Side-chain replacements in a minibinder against a DUF2299 family protein

An isoleucine on a β-strand, flanked by lysines, marked the centre of the site examined on the DUF2299 family protein from a Candidatus Helarchaeota archaeon. All structures and binding effects described here were predicted by a model, and none was tested in an assay.

Target sequence: MDRKQVEKKIKDWCMDEGIFKIKRPSDPKTDFIIDLTYPFNHPRPMSFVVLVPKERDLLKIICGTKISPPHLQCLKKPEIRQRFLQTFTKNMLFIQVIHSIKHEKNVPVFWELSDQIYFDGLNKNEFFKAIRKVYFAAISAILLLNELCTPGEIAKTTPEMDHIPFYG

Starting binder, 85 residues: SEEEYSKVAYKVYESFKEDNVTEEEIIEFLKVFLKYGLEEDTKEYKNFAKSFLIDLNKYLKKYKVSEELKKLFKEGVEFYKKNFQ

Predicted complex (target, then binder):
Amino acid sequence: MDRKQVEKKIKDWCMDEGIFKIKRPSDPKTDFIIDLTYPFNHPRPMSFVVLVPKERDLLKIICGTKISPPHLQCLKKPEIRQRFLQTFTKNMLFIQVIHSIKHEKNVPVFWELSDQIYFDGLNKNEFFKAIRKVYFAAISAILLLNELCTPGEIAKTTPEMDHIPFYG
Amino acid sequence: SEEEYSKVAYKVYESFKEDNVTEEEIIEFLKVFLKYGLEEDTKEYKNFAKSFLIDLNKYLKKYKVSEELKKLFKEGVEFYKKNFQ
Repeated sequence: MDRKQVEKKIKDWCMDEGIFKIKRPSDPKTDFIIDLTYPFNHPRPMSFVVLVPKERDLLKIICGTKISPPHLQCLKKPEIRQRFLQTFTKNMLFIQVIHSIKHEKNVPVFWELSDQIYFDGLNKNEFFKAIRKVYFAAISAILLLNELCTPGEIAKTTPEMDHIPFYG
Repeated sequence: SEEEYSKVAYKVYESFKEDNVTEEEIIEFLKVFLKYGLEEDTKEYKNFAKSFLIDLNKYLKKYKVSEELKKLFKEGVEFYKKNFQ
């Protein structure tokens, strides 16, 4: 896809699906940045950022999640934190999304999940395939936190489950 | 213009996210929404405008605001209902 057409195509696809939110003001390092909310008309929508770096012929699809105060409190426990980080990392490798985790005082507080599509592979199908993949990865991370931070159940769960590899 | 609309919209959107929005920012957006909201390039932002009006309604229930803002909010809601529903 031609670089000049990418922004218009992404905007049109997102508007057609009802997920377009807003275009951000110009940034010196990007051609454009668009905020969207996916899925459309869904009980668990998430905020996404879609951008094109000025010096790259690729589209980045990004979903960042701030960890809630109850989950932050839970992740202060070293055993739970280690289980979360190990399982989270393995899951993102199997799903094949790029991830980063921000820590404050050794506690995870925010994660960013992303995928990339080069312009020569960019079409509507591949765009929404990447959006869904990042969305499911984000859902898996939230479900993992809920599982590990459920009061009482975590204290009764055997530790050996933490070392079971993720099987594809 | 779409450029003016999106710049003002993003400013107020970000201020709401950081929980430091000002009444002036809200009024500025409502004015550009009423002025430009039917232009072809700005109609595409209707989902943003809907979400903003919902968030603004919550804001008005939580804080005391000027009569100007209350009036513009009513105008904004009626404008949205007439043109986008």

The isoleucine was target I22, between K21 and K23. Loops carrying G18 and F20 on one side and R24, P25 and S26 on the other bordered the strand, and a helix contributed K11 and M15. In the starting binder, Y10 of helix 1 lay against target I22, R24 and P25, Y13 rested on target K21, and K17 sat near the similarly charged target R24. In a binder loop, E44 formed a salt bridge with target K11 and touched M15, while Y45 covered target F20 and I22. From binder helix 3, N47 hydrogen-bonded to the backbone of target G18, and F48 met target I22. Each step made one or more replacements in the current lead, the best binder up to that point, and was compared with it.

Step 1. According to the prediction, the F48→M variant bound the target less well than the starting binder. F48 had rested on target I22, but with methionine the binder could not be placed reliably. Methionine is also hydrophobic, so the loss suggested that a broad, rigid ring suited this spot better than a flexible chain. F48 was retained.

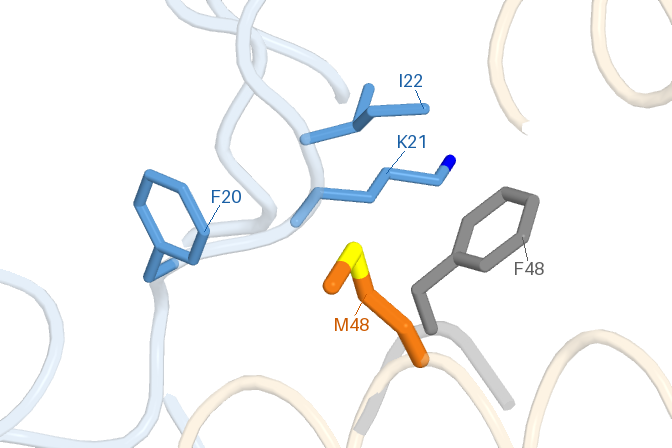
F48→M near target F20, K21 and I22, with the variant laid onto the earlier pose, the old side chain in gray, the new in orange and target residues in blue. Each close-up shows one of several predicted models, with close polar atoms joined by dashes; the text goes by what most predictions agree on, which may be fewer bonds.

Step 2. When A9→I was introduced into helix 1, predicted binding was weakened. The alanine had only grazed target I22, and the variant had no dependable binding geometry. A branched side chain may have needed more room than this edge of the interface offered. The alanine stayed.

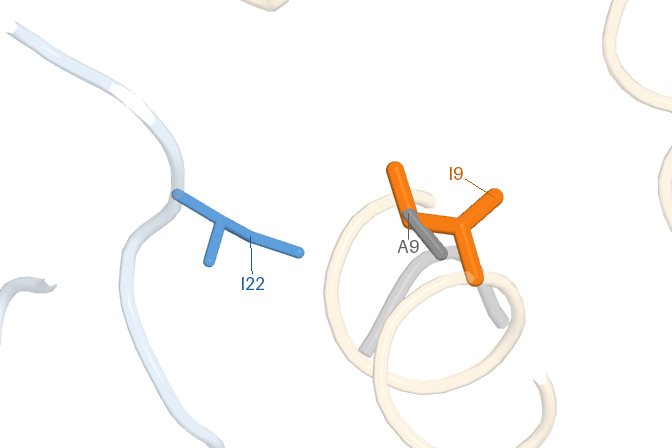
A9→I beside target I22.

Step 3. For the pair Y13→H/F48→I, the computed consequence was poorer binding. Y13 had lain against target K21 and F48 against target I22, and the model gave no trustworthy complex once both were smaller. Reduced coverage of the strand was a plausible cause, although the two effects could not be separated. Neither replacement was kept.

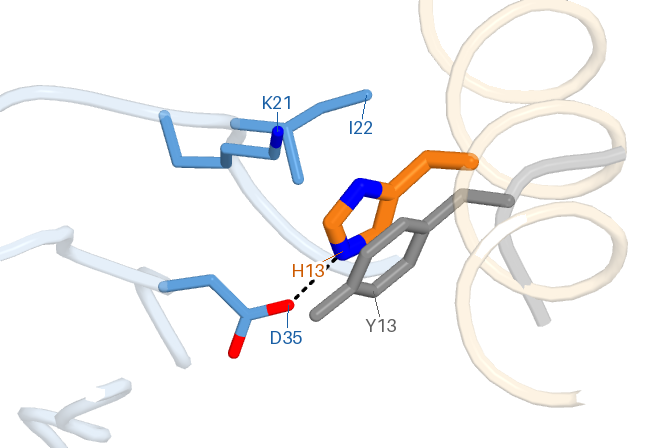
Y13→H with target K21, I22 and D35.

Step 4. The Y10→W/E44→V variant was predicted to bind better than the current lead. W10 met the same target residues as the tyrosine, I22, R24 and P25, with a larger ring well suited to lying over proline and the aliphatic part of arginine. V44 gave up the salt bridge to target K11 and instead made nonpolar contact with K11, M15 and F20. Elsewhere, binder E2 gained salt bridges to target K11 and K23, while also approaching the negative charge of target E7. Neither replacement could be credited alone, and both entered the lead.

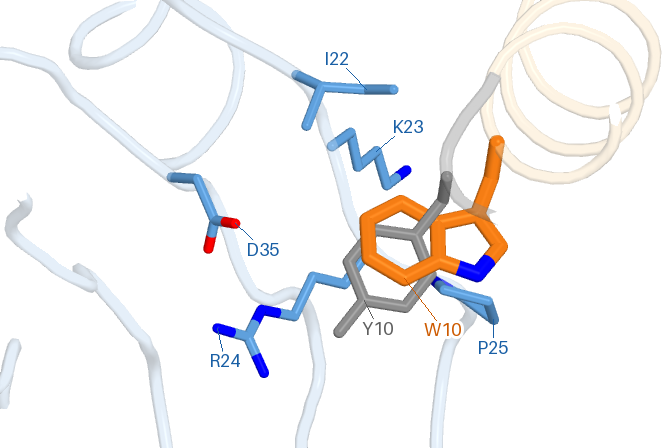
Y10→W among target I22, K23, R24, P25 and D35.

Step 5. With Y13→F introduced, modelled binding was weakened. In the current lead, Y13 hydrogen-bonded to target K21 and lay against K21 and I22, whereas phenylalanine only brushed K21. Also lost were the salt bridge from binder E2 to target K23 and the contacts of binder K43 with target M15 and binder V44 with target K11. The hydroxyl, the only chemical difference, apparently helped to seat the binder in this pose. Tyrosine was kept.

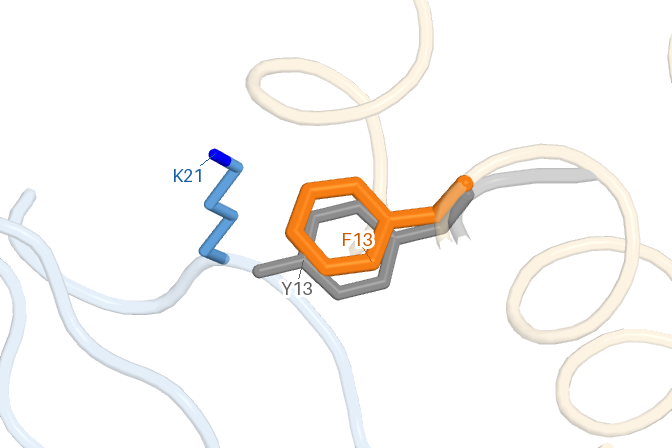
Y13→F next to target K21, with the old binder laid onto the new pose.

Step 6. The replacement E40→A had the predicted effect of making binding much worse. This loop glutamate had made only glancing contact with target K8, yet without it the binder could not be docked with confidence. So small a contact did not explain the loss; longer-range attraction to a lysine-rich surface, or support for the binder loop, may have been involved. E40 remained.

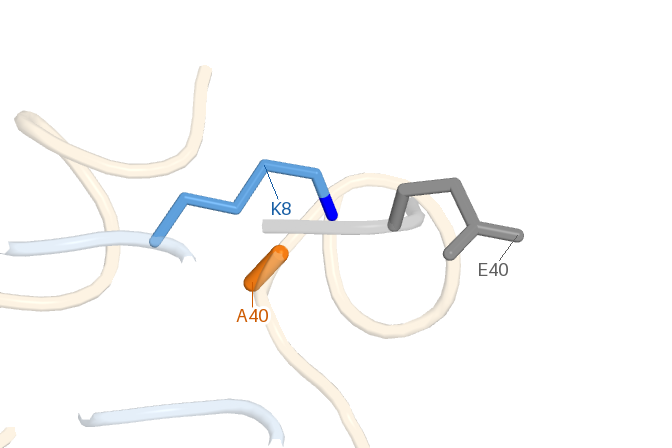
E40→A near target K8, with the variant laid onto the earlier pose.

Step 7. According to the model, the V44→A variant bound better than the current lead. Alanine still met target M15 and F20 but no longer reached K11, and the pose shifted. Binder N47 gained a hydrogen bond to the backbone of target F20, and binder F48 came to rest on target K21. Binder E2 moved away from target E7 and lost its bridge to K23, and the hydrogen bond from binder Y13 to target K21 disappeared, showing that it was not needed in every pose. The smaller side chain probably let the start of helix 3 settle closer to the strand. A44 was carried forward.

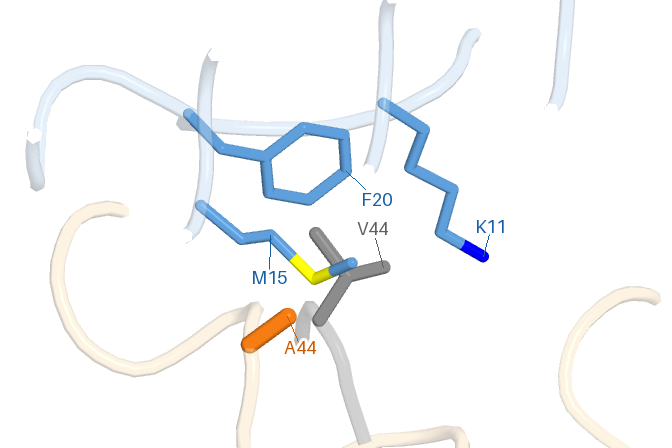
V44→A facing target K11, M15 and F20.

Step 8. When Y45→D was introduced, predicted binding was greatly weakened. The tyrosine had covered target F20 and I22, and the aspartate variant yielded no reliable complex. A short, charged side chain cannot supply the same nonpolar surface and is costly to bury, which probably outweighed any attraction to nearby lysines. Y45 was retained.

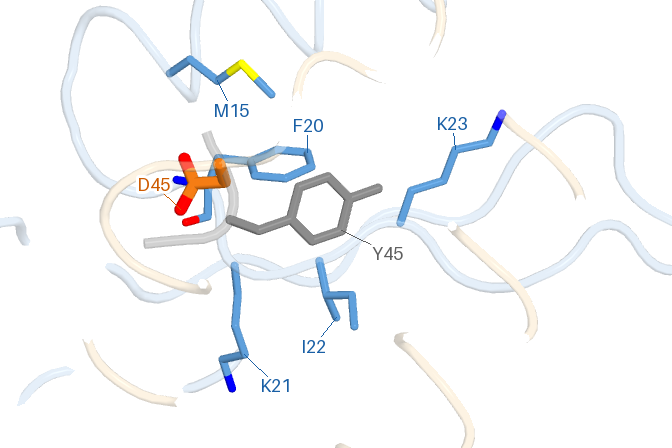
Y45→D with target M15, F20, K21, I22 and K23.

Step 9. For S51→D, in helix 3, the computed consequence was improved binding. Serine had scarcely reached target K21, whereas aspartate lay against that lysine and formed a salt bridge with it, and the pose shifted again. Unlike the aspartate of step 8, this one gained a charged partner without displacing an aromatic contact, which was the likely source of the benefit. D51 joined the lead.

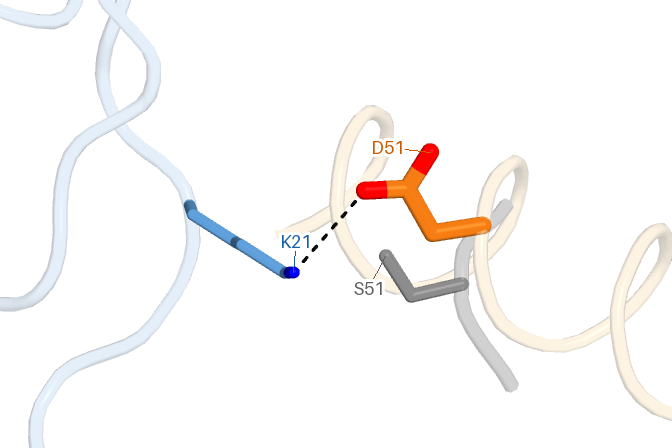
S51→D beside target K21.

Step 10. The A44→G/F79→L variant was predicted to bind better than the current lead. Glycine kept only marginal contact with target M15 and F20, and position 79, in helix 4, had no persistent target contact before or after. The contacts therefore did not account for the gain. Glycine may have eased the loop's conformation, or leucine may have adjusted the binder's own packing. Both were carried forward.

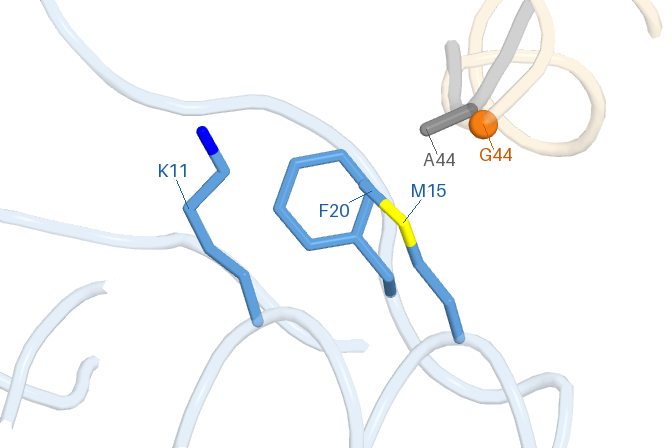
A44→G near target K11, M15 and F20.

Step 11. On introduction of E3→P/G44→E, modelled binding was sharply weakened. E3 had lightly touched target S26, and G44 had skimmed target M15 and F20; the variant's placement was uncertain. Proline could have disturbed the start of helix 1, and glutamate returned bulk and charge to position 44, but either might have been responsible. Both were discarded.

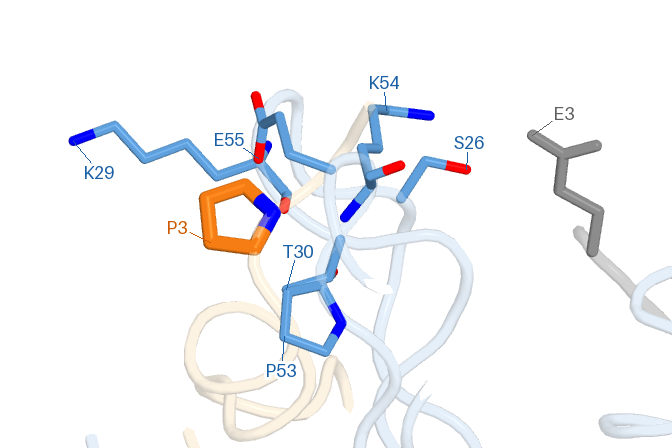
E3→P near target S26, K29 and K54, with the variant laid onto the earlier pose.

Step 12. The predicted consequence of E2→K/K17→Y was much poorer binding. E2 had formed a salt bridge with target K11, while K17 by then had no lasting target contact. No credible complex emerged for the variant. Setting a lysine opposite target K11 would turn attraction into repulsion, making this the more obvious suspect, though a contribution from Y17 was not excluded. The lead was unchanged.

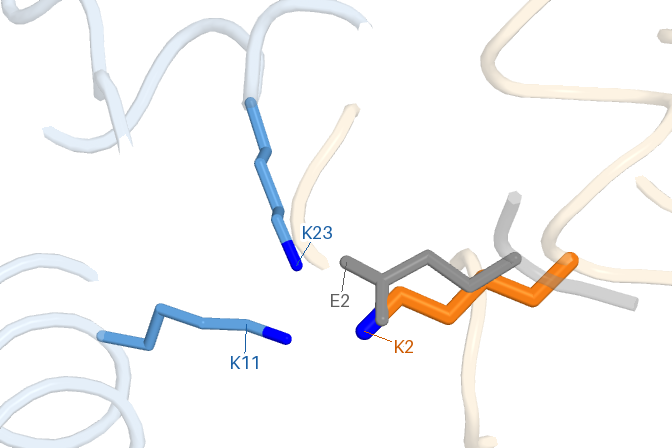
E2→K facing target K11 and K23, with the variant laid onto the earlier pose.

Step 13. According to the prediction, the E18→S variant bound about as well as the current lead. Neither side chain at this helix 1 position engaged the target consistently, so this particular negative charge appeared dispensable. With no clear gain, the replacement was not adopted.

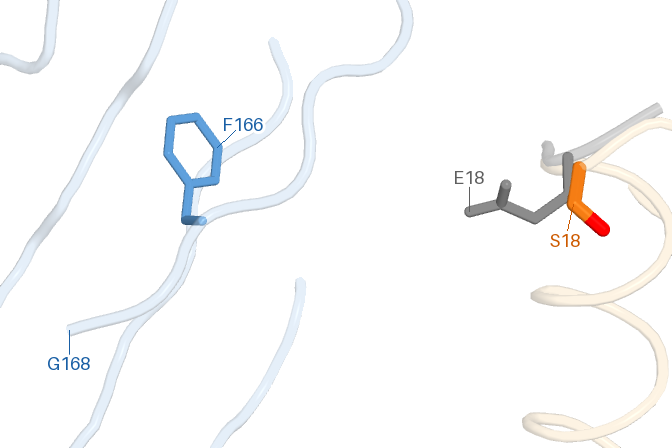
E18→S with target F166 and G168.

Step 14. When G44→Y/L60→I was introduced, computed binding was weakened. Tyrosine lay against target K11, M15 and F20 and hydrogen-bonded to target D12, while position 60 stayed out of steady contact. Binder Y45 gained a hydrogen bond to the backbone of target K23, and binder K46 reached target M15. However, binder D51 no longer lay against target K21, and binder E2 again neared target E7. Bulk at position 44 may have pushed the binder into a less favorable seat despite the added contacts, though the role of I60 was not isolated. Neither was kept.

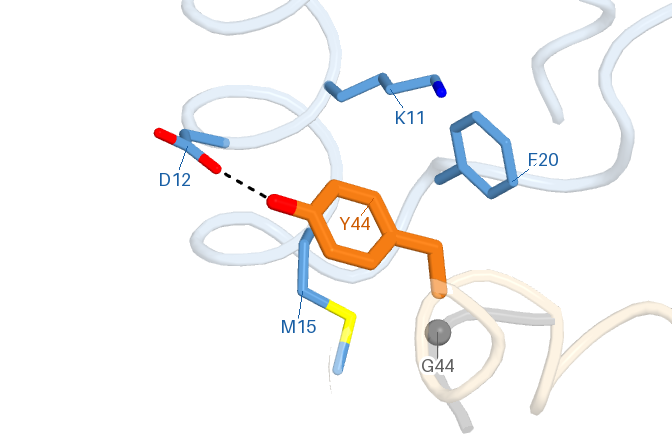
G44→Y among target K11, D12, M15 and F20.

Step 15. For E2→Q, the modelled consequence was far worse binding. Glutamine resembles glutamate in size but carries no charge, and the salt bridge to target K11 dwindled to a faint contact. Binder D51 also lost its close packing with target K21, and a new hydrogen bond from binder S6 to the backbone of target K23 did not compensate. In line with step 12, this pointed to the negative charge itself as the useful feature. E2 stayed.

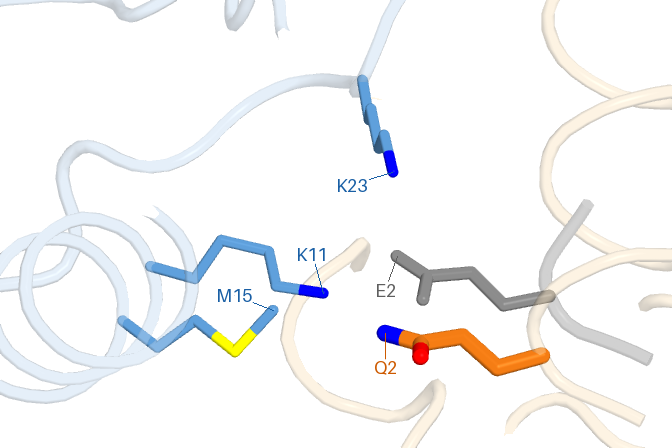
E2→Q near target K11, M15 and K23.

Step 16. The A9→D variant was predicted to bind far less well than the current lead. The light contact of alanine with target I22 vanished, and aspartate found no stable partner. That alone hardly explained so large a decline, but an unpaired charge beside a hydrophobic patch would be expected to be costly. Together with step 2, the result suggested that position 9 needed to be both small and nonpolar. Alanine was retained.

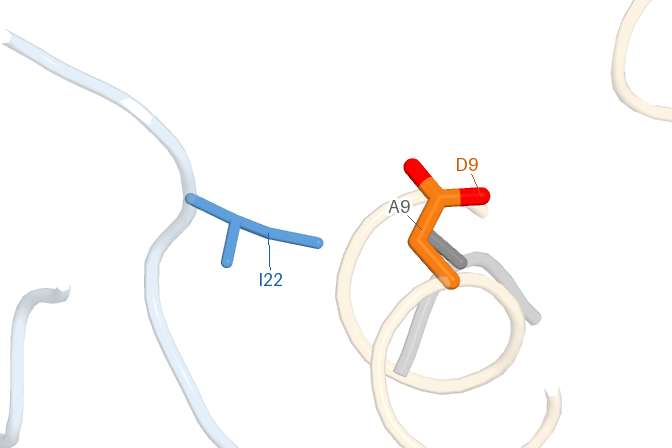
A9→D beside target I22.

Step 17. With S6→L/D51→Y introduced, predicted binding was greatly weakened. Serine had just grazed target I22 and K23, and leucine made firmer contact with I22. Tyrosine rested on target T37, giving up the aspartate's packing and salt bridge with target K21, and the bridge from binder E2 to target K11 was lost as well. The new nonpolar contacts apparently could not make up for the ion pairs, although the blame could not be divided between the replacements. Both were rejected.

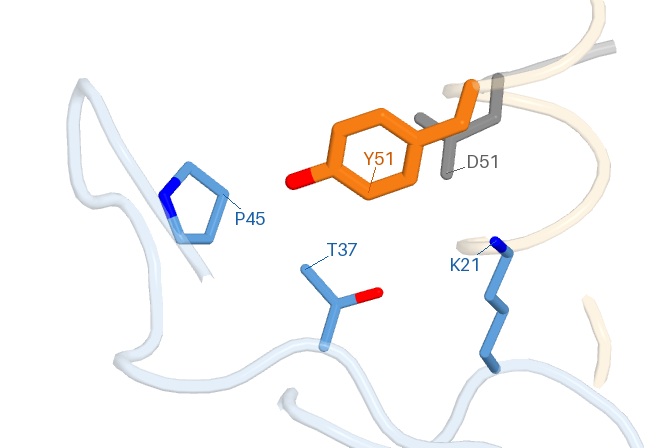
D51→Y with target K21, T37 and P45.

The best design overall was the lead from step 10, which differed from the start by Y10→W/E44→G/S51→D/F79→L. It was predicted to bind far better than the starting binder, and its interface was modelled with confidence.

Final binder: SEEEYSKVAWKVYESFKEDNVTEEEIIEFLKVFLKYGLEEDTKGYKNFAKDFLIDLNKYLKKYKVSEELKKLFKEGVELYKKNFQ

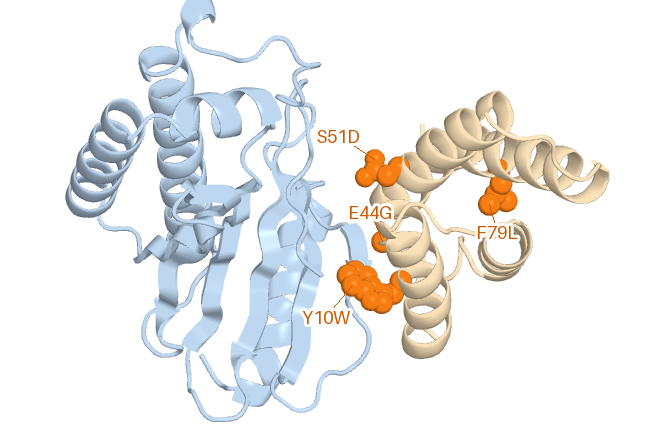
The whole final complex, with the target in pale blue, the binder in pale orange and side chains that differ from the start as orange spheres.

The predictions favored a binder that surrounded target I22 with aromatic rings: W10 extending over target R24 and P25, Y45 over F20, and F48 over K21. Binder K7 added contact with target P25, and the amide of binder N47 hydrogen-bonded to the backbone of target G18 and F20. Around this core, they favored acidic side chains paired with lysines, binder E2 with target K11 and binder D51 with target K21. Binder Y13 and E40 were also preferred to the alternatives tried, though neither was among the main final contacts. Small residues fared best at binder positions 9 and 44, alanine at the first and alanine or glycine at the second. The models argued against removing the core aromatics, placing aspartate against the I22 patch, giving up either ion pair, or adding bulk at those two small positions, even where it brought new contacts.